User: The target is a cupredoxin domain-containing protein from Alphaproteobacteria, possibly one domain of a longer chain. The binder is a nanobody, and both are numbered sequentially along the chains shown.
Target sequence: MAFGVCAAWAADTVTVSQSRRVFDPPQIDIVRGTTVRFVNDDGRLLHQVYTSSPTFSFDSGEQKPGATVEARFDKPGTFTVLCGIHPKMRLSVTVR
Starting nanobody: EVQLVESGGGLVQAGGSLRLSCVASGITVSTSILAWYRQPPGNERDWVATIHNGLNIYADSVKGRFTVSRDNAKNTLYLQMNSLEPEDTATYYCWDVNNEIWGQGTLVTVSS

Modelled complex:
């Protein structure tokens, strides 16, 4: 049940939507090597995805409405993914 | 208790420079996710820059002109603003991402 949005065993890609200043889902559990696809599903808002940690960091830059950004998570751990543009917007990614 | 106190704002002519400071207590700046936001008169608060673990990221409107940095010994976050434009006029706020705390703000006015 906890894996309803995850297709890791079939496709190794998990999609996370960005709309109304939230990541949806706000938390995902994935295995190493999974690609997460971030889709800006807002009609007007710019978004961004970034994370920074000792083992893995990335920054998409500004995402226009409709833009898709992908990041592959190869390191185990828990990563906080943020939008700098919207200060309370965060996603927890647990990588096994 | 976490507190963030901004200073360094003031009046500056277009093309000029200012450095803003955000002095923190209750957190360790070197390990925190900290950001600068600004609120132009009559407008919403806009993101400016974020610093975390050596990652420095900027809004497109300030890239190449603004630099975020920190002094760990003083537990202080800085925003160096160069080549200031009238559109940079705003109250600048420090934000602690994880504790969700704003500072009180410091006003920057850029005259033409």
């Amino acid at each position: 049940m906890a894996f309803g949005v995850c297709a890791a065993w079939a496709a190794d890609t998990v999609t996370v939507s960005q709309s109304r200043r939230v990541f949806d889902p706000p938390q995902i559990d994935i295995v190493r090597g999974t690609t997460v696809r971030f889709v800006n599903d807002d009609g007007r808002l710019l978004h961004q995805v970034y994370t920074s940690s000792p083992t893995f960091s990335f920054d998409s830059g500004e995402q226009k409405p409709g833009a898709t950004v992908e990041a592959r998570f190869d390191k185990p751990g828990t990563f906080t993914v943020l939008c700098g543009i919207h200060p309370k917007m965060r996603l927890s990614v647990t990588v096994r | 208790e976490v507190q963030l106190v901004e200073s360094g704002g003031g009046l500056v002519q277009a093309g000029g420079s200012l450095r803003l400071s955000c002095v923190a207590s209750g957190i360790t700046v070197s390990t925190s996710i900290l950001a600068w936001y600004r609120q132009p008169p009559g407008n919403e608060r806009d993101w400016v820059a974020t610093i975390h673990n050596g990652l420095n990221i900027y809004a497109d409107s300030v890239k190449g002109r603004f630099t975020v940095s920190r002094d760990n010994a003083k537990n202080t976050l800085y925003l160096q603003m160069n080549s200031l434009e009238p559109e940079d006029t705003a109250t600048y706020y420090c934000w602690d991402v994880n504790n969700e705390i704003w500072g009180q703000g410091t006003l920057v006015t850029v005259s033409s």
What does the binding site look like?

Expert: Cupredoxins are small beta-sandwich proteins that typically bind copper and carry electrons. The site here mixes strands and loops. Target Tyr50 to Ser53 form a polar strand with one aromatic ring, near Asp59 and Glu62. Leu82 and Pro87 offer greasy surface, and Lys88 and Arg90 bring positive charge. In the starting model, the binder's CDR2 lies along the Tyr50 strand, while CDR3 covers Leu82, Pro87, Lys88 and Arg90. Framework residues Tyr37 and Trp47 reach the loop at Gly84. All of this is computed: the structures are models, and the effects on binding are predictions scored from those models, not measurements.

User: Start with I57V and V97D together. Would this variant hurt the binder's grip on the target?

Expert: Yes, it is predicted to weaken binding, so the starting design stays the running best. Ile57, in CDR2, rests against target Tyr50 and Asp59. Val97, in CDR3, covers Leu82 and makes a backbone hydrogen bond to Arg90. With both replacements, the model finds no dependable arrangement. A charged aspartate facing greasy Leu82 is a plausible cost, but the pair can't be separated.

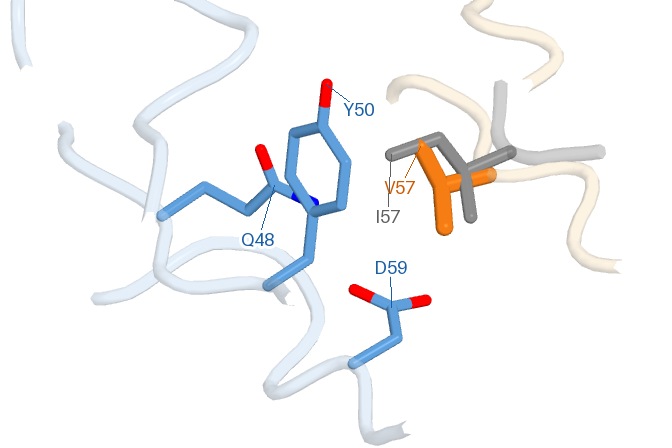
Close-up of I57V, with the old side chain in gray, the new one in orange and target residues Gln48, Tyr50 and Asp59 in blue. Each close-up shows one of several predicted models, with close polar atoms joined by dashes; the text counts only contacts that most of the models share.

User: What's the binding outcome of I33L, made on the starting design?

Expert: A reduction, by prediction, and the running best is unchanged. Ile33, in CDR1, only grazes target Tyr50 and Leu82. Leucine is just as greasy and about the same size, differing in where it branches, and its modelled position is unreliable. The contacts don't explain the loss.

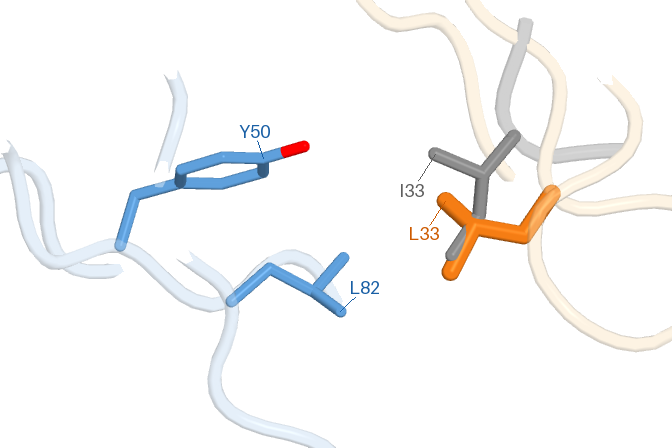
Close-up of I33L beside target residues Tyr50 and Leu82.

User: How does the variant with T50S and L55R fare against the target, compared with the running best?

Expert: It is predicted to fare worse, and it is not carried forward. Both positions are in CDR2: Thr50 touches target Tyr50, and Leu55 lies against Ser52. T50S is a small trim, while L55R swaps a greasy side chain for a long, charged one. That second change looks the more disruptive, but this is an inference, as the two were only modelled together and the new contacts can't be trusted.

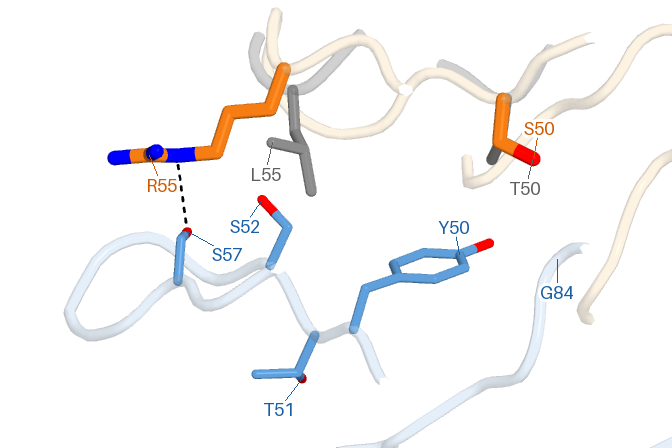
Close-up of T50S and L55R, with target residues Tyr50, Thr51, Ser52, Ser57 and Gly84.

User: How is binding affected by T50V plus L55I?

Expert: Negatively, according to the prediction, so the starting design remains the running best. The same two contacts are at stake, Thr50 with target Tyr50 and Leu55 with Ser52. Valine matches threonine in size but lacks its hydroxyl, and isoleucine only moves leucine's branch. The model gives no clear picture of either, so the contacts leave the result unexplained and undivided.

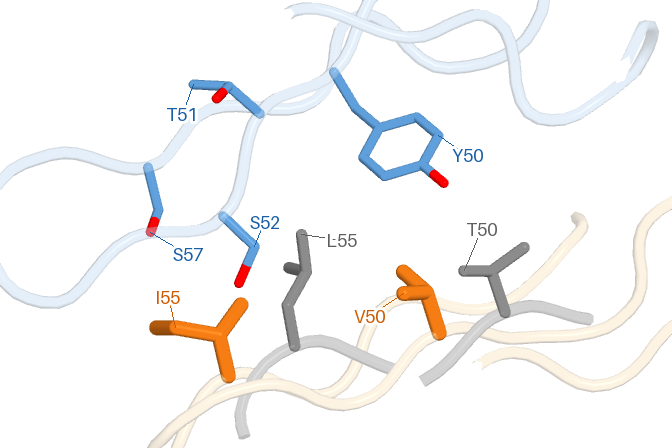
Close-up of T50V and L55I, with target residues Tyr50, Thr51, Ser52 and Ser57.

User: Does combining I33L with E100T reduce how well the binder holds onto the target?

Expert: Yes, the predicted hold is reduced, and the running best stays put. Glu100, in CDR3, forms a salt bridge with target Arg90, which an uncharged threonine cannot do. That probably hurts, but I33L is already predicted to weaken binding alone, so this pair doesn't show what E100T costs.

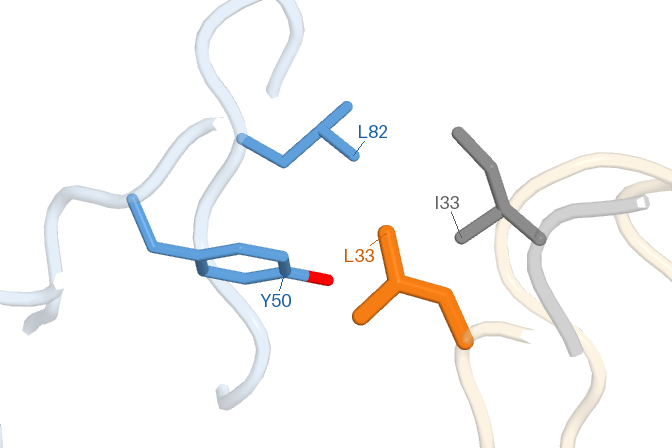
Close-up of I33L from the paired variant, with target residues Tyr50 and Leu82.

User: Is H52N with V97L something I'd regret ordering, binding-wise?

Expert: Probably; the prediction is weaker binding, and the variant is dropped. In CDR2, His52 is tied to target Ser52 twice, with its side chain bonding to the Ser52 backbone and its own backbone bonding to Ser52. Asparagine is polar but shorter, so it may not reach. V97L keeps a greasy side chain near Leu82. The model settles on no firm position for either, and the blame can't be split.

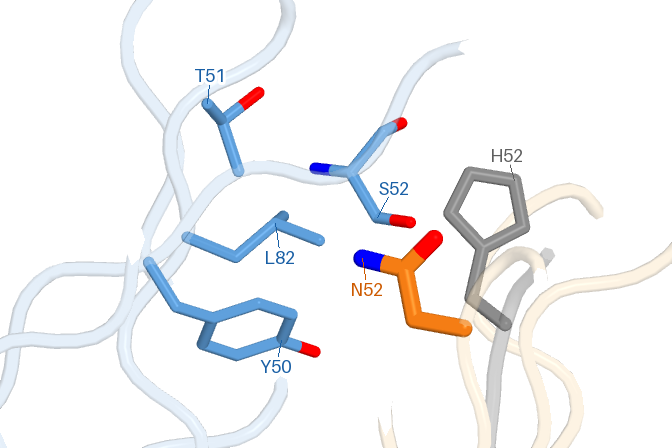
Close-up of H52N, laid onto the earlier design's pose, with target residues Tyr50, Thr51, Ser52 and Leu82.

User: Would the T50K variant hurt the binder's grip?

Expert: Yes, weaker binding is predicted, and the running best is still the starting design. Thr50 is a small side chain against target Tyr50. Lysine is much longer and positively charged, so it is likely too big for that spot, though its modelled placement is too uncertain to show this directly.

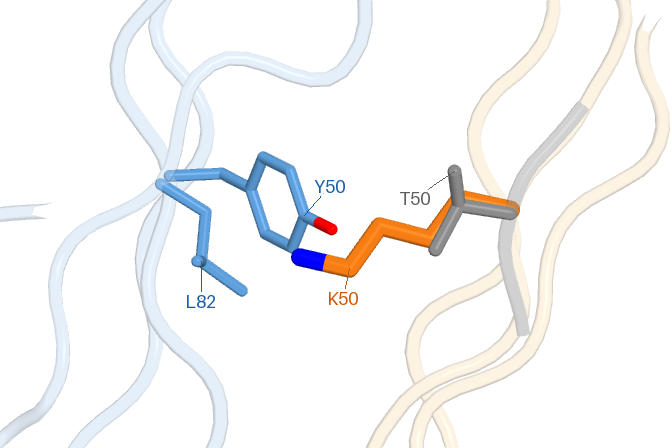
Close-up of T50K, laid onto the earlier design's pose, with target residues Tyr50 and Leu82.

User: What's the binding outcome of E100D?

Expert: A predicted reduction, so Glu100 stays. Aspartate keeps the negative charge that pairs with target Arg90 but is one carbon shorter. The likely reason is lost reach, although the model doesn't place the new side chain with confidence.

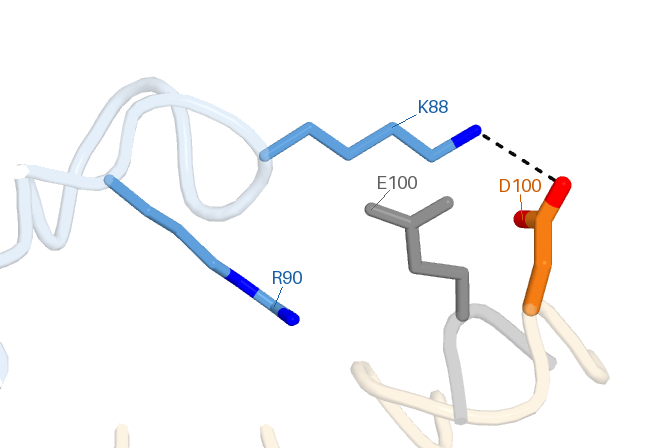
Close-up of E100D beside target residues Lys88 and Arg90.

User: How does V97M fare compared with the running best?

Expert: About equally, by prediction, so it does not displace the running best. Met97 still covers target Leu82 and keeps the backbone hydrogen bond to Arg90, while its longer side chain also touches Pro87 and Arg90. Nearby, Asn53 gains a hydrogen bond to the Ser52 backbone and Leu55 gains contact with Tyr50, but His52 loses its side-chain bond to the Ser52 backbone. These gains and losses may roughly cancel.

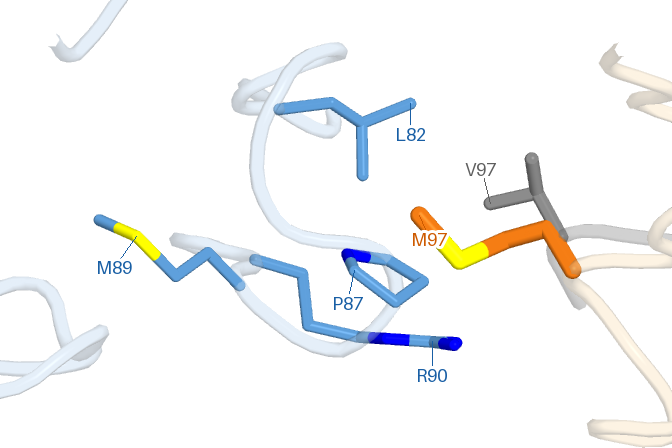
Close-up of V97M, with target residues Leu82, Pro87, Met89 and Arg90.

User: How is binding affected by H52Q, again on the starting design?

Expert: Positively, and by a large predicted margin, so this variant becomes the running best. Gln52 still lies against target Ser52, and its side chain now hydrogen-bonds to the backbones of both Ser52 and Thr80. The binder also shifts: Ile33 gains Thr80, Trp47 trades Ile85 for Tyr50, and Asp60 moves away from the like-charged Glu62. A long, polar side chain that can serve two backbone partners is a reasonable explanation, though the shift may contribute.

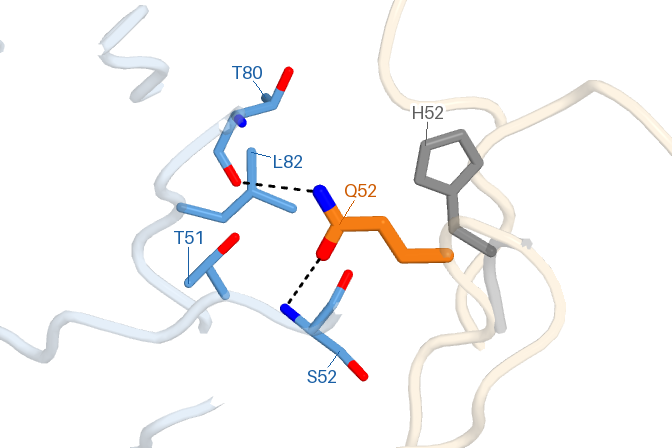
Close-up of H52Q, with the old binder laid onto the new pose and target residues Thr51, Ser52, Thr80 and Leu82.

User: With Gln52 in place, does G54T reduce the binder's hold?

Expert: Yes, the predicted hold is much reduced, and the H52Q design remains the running best. Gly54, in CDR2, has no lasting contact with the target, and neither does Thr54. The contacts therefore offer no explanation.

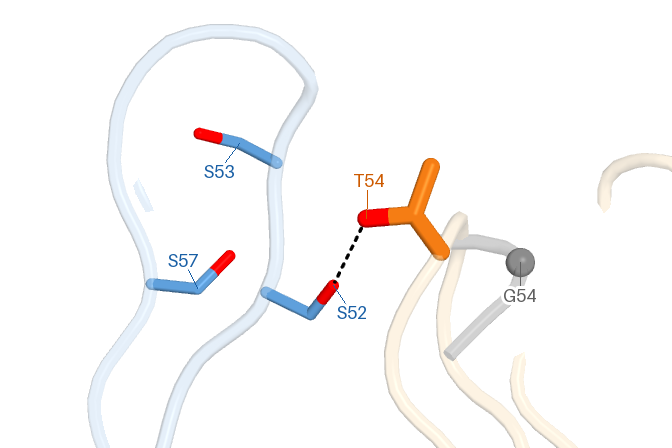
Close-up of G54T, with the old binder laid onto the new pose and target residues Ser52, Ser53 and Ser57.

User: Is Q52H together with N53V something I'd regret ordering?

Expert: Probably; binding is predicted to be far worse, and the running best is kept. Q52H restores the original histidine, giving up the glutamine that came with the large predicted gain. Asn53 hydrogen-bonds through its side chain to the target's Ser52 backbone and touches Ser53 and Pro54; valine's side chain cannot make that bond. Undoing Gln52 would be expected to cost a lot by itself, so the share due to N53V is unknown.

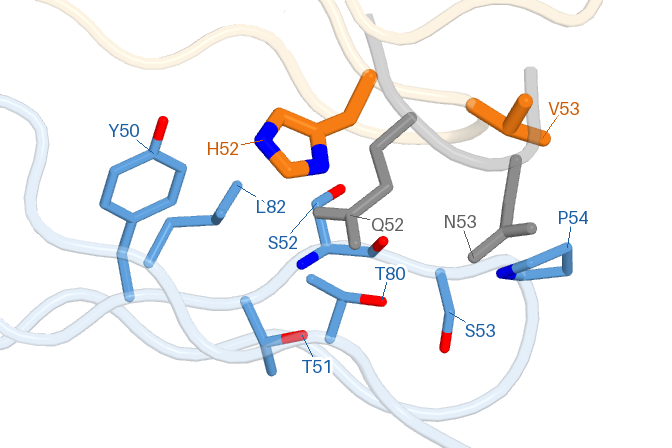
Close-up of Q52H and N53V, with target residues Tyr50, Thr51, Ser52, Ser53, Pro54, Thr80 and Leu82.

User: Would I57T hurt the grip of the H52Q design?

Expert: No, it is predicted to improve it, and I57T joins H52Q in the new running best. Ile57 lies against target Tyr50, Ser52 and Asp59. Thr57 keeps Tyr50 and adds a side-chain hydrogen bond to Ser52, while Trp47 loses contact with Gln48 and Val97 with Arg90. The likely benefit is a hydroxyl in a largely polar neighborhood.

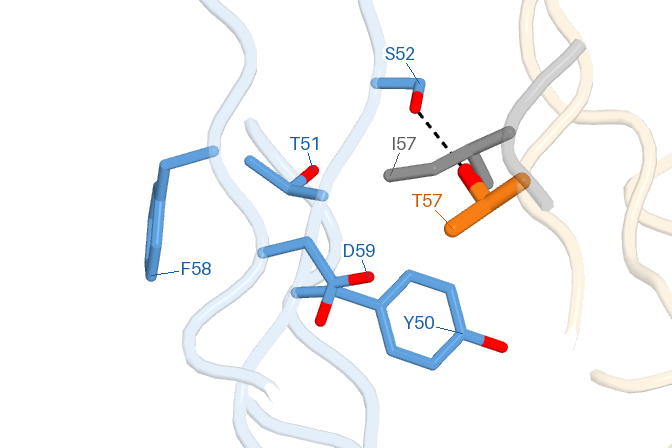
Close-up of I57T, with target residues Tyr50, Thr51, Ser52, Phe58 and Asp59.

User: What's the binding outcome of E100Q on this new running best?

Expert: A predicted reduction, so it is left out. Glu100 touches target Lys88 and forms the salt bridge with Arg90. Gln100 is nearly the same size and still touches Lys88, but it is neutral and the salt bridge is gone. Loss of charge is the likely reason.

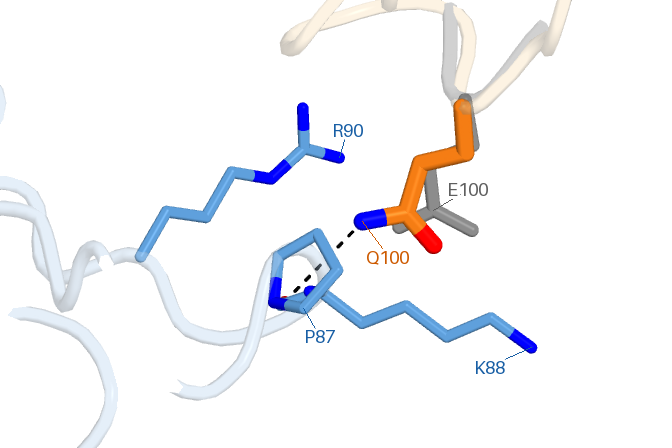
Close-up of E100Q, with target residues Pro87, Lys88 and Arg90.

User: How does the variant with T50S and G54T fare against the running best?

Expert: It is predicted to fare better, and both replacements are carried forward. Ser50 still touches target Tyr50 but loses the hydrogen bond Thr50 made to it. Thr54 lightly contacts Ser52 and Ser57. Around them, Ile33 gains Leu82 and Trp47 regains Gln48 and Ile85, but Trp47 leaves Tyr50 and Asn53 drops its bond to the Ser52 backbone. This mixed ledger doesn't clearly explain the gain, and neither replacement can claim it. G54T alone was predicted to be harmful before I57T was present, so its effect seems to depend on context.

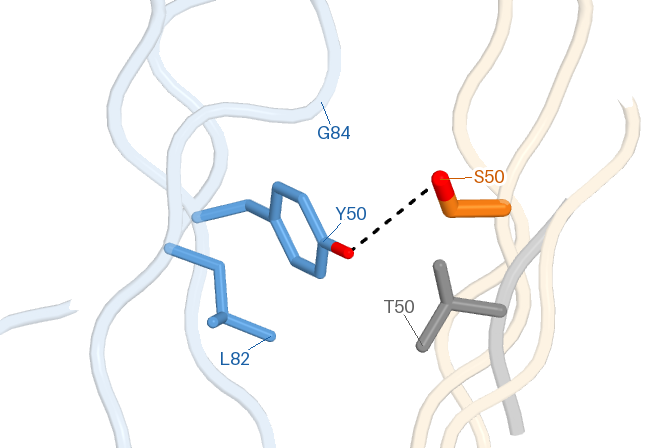
Close-up of T50S, with target residues Tyr50, Leu82 and Gly84.

User: How is binding affected by I33F on that design?

Expert: Negatively, with a large predicted loss, so Ile33 stays. It lies against target Thr80 and Leu82. Phenylalanine is bulkier and aromatic, and probably too large here, though the model gives it no trustworthy position.

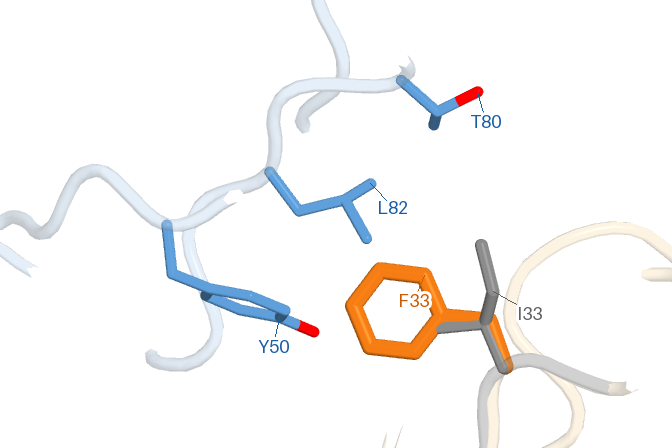
Close-up of I33F, laid onto the earlier design's pose, with target residues Tyr50, Thr80 and Leu82.

User: Which design is best overall?

Expert: The running best after T50S and G54T, which combines T50S, H52Q, G54T and I57T. It is predicted to bind far better than the starting nanobody, though whether it really binds is unknown.
Final nanobody: EVQLVESGGGLVQAGGSLRLSCVASGITVSTSILAWYRQPPGNERDWVASIQNTLNTYADSVKGRFTVSRDNAKNTLYLQMNSLEPEDTATYYCWDVNNEIWGQGTLVTVSS

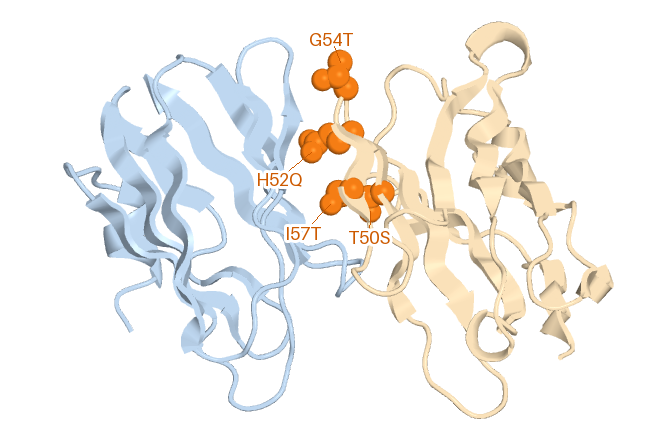
The whole final complex, with the target in pale blue, the binder in pale orange and the side chains that differ from the start as orange spheres.

User: So what does this target want from a binder?

Expert: The predictions favor a polar CDR2 along the Tyr50 strand. Position 52 wants a long, uncharged polar side chain: glutamine reaches the backbones of Ser52 and Thr80. Position 57 suits threonine. Position 50 should stay small, since lysine is disfavored, though serine was favored only alongside G54T. Treat position 54 as dependent on its surroundings.

In CDR3, keep glutamate at 100, facing Lys88 and Arg90. Shortening it or removing its charge is predicted to hurt, even though the final model shows the Lys88 contact without a clear salt bridge. Position 97 accepts valine or methionine against Leu82; aspartate and leucine appeared only in losing pairs, so their own effects are uncertain. Isoleucine at 33 looks particular, as both leucine and phenylalanine are disfavored.

Leu55 and Asn53 are sensible to keep, but their replacements were never isolated. Tyr37, Trp47, Trp95 and Trp102 supply much of the remaining contact around Gly84 and Pro87, and no replacement was tried there. Above all, avoid bulk at 33 and 50, and loss of negative charge at 100.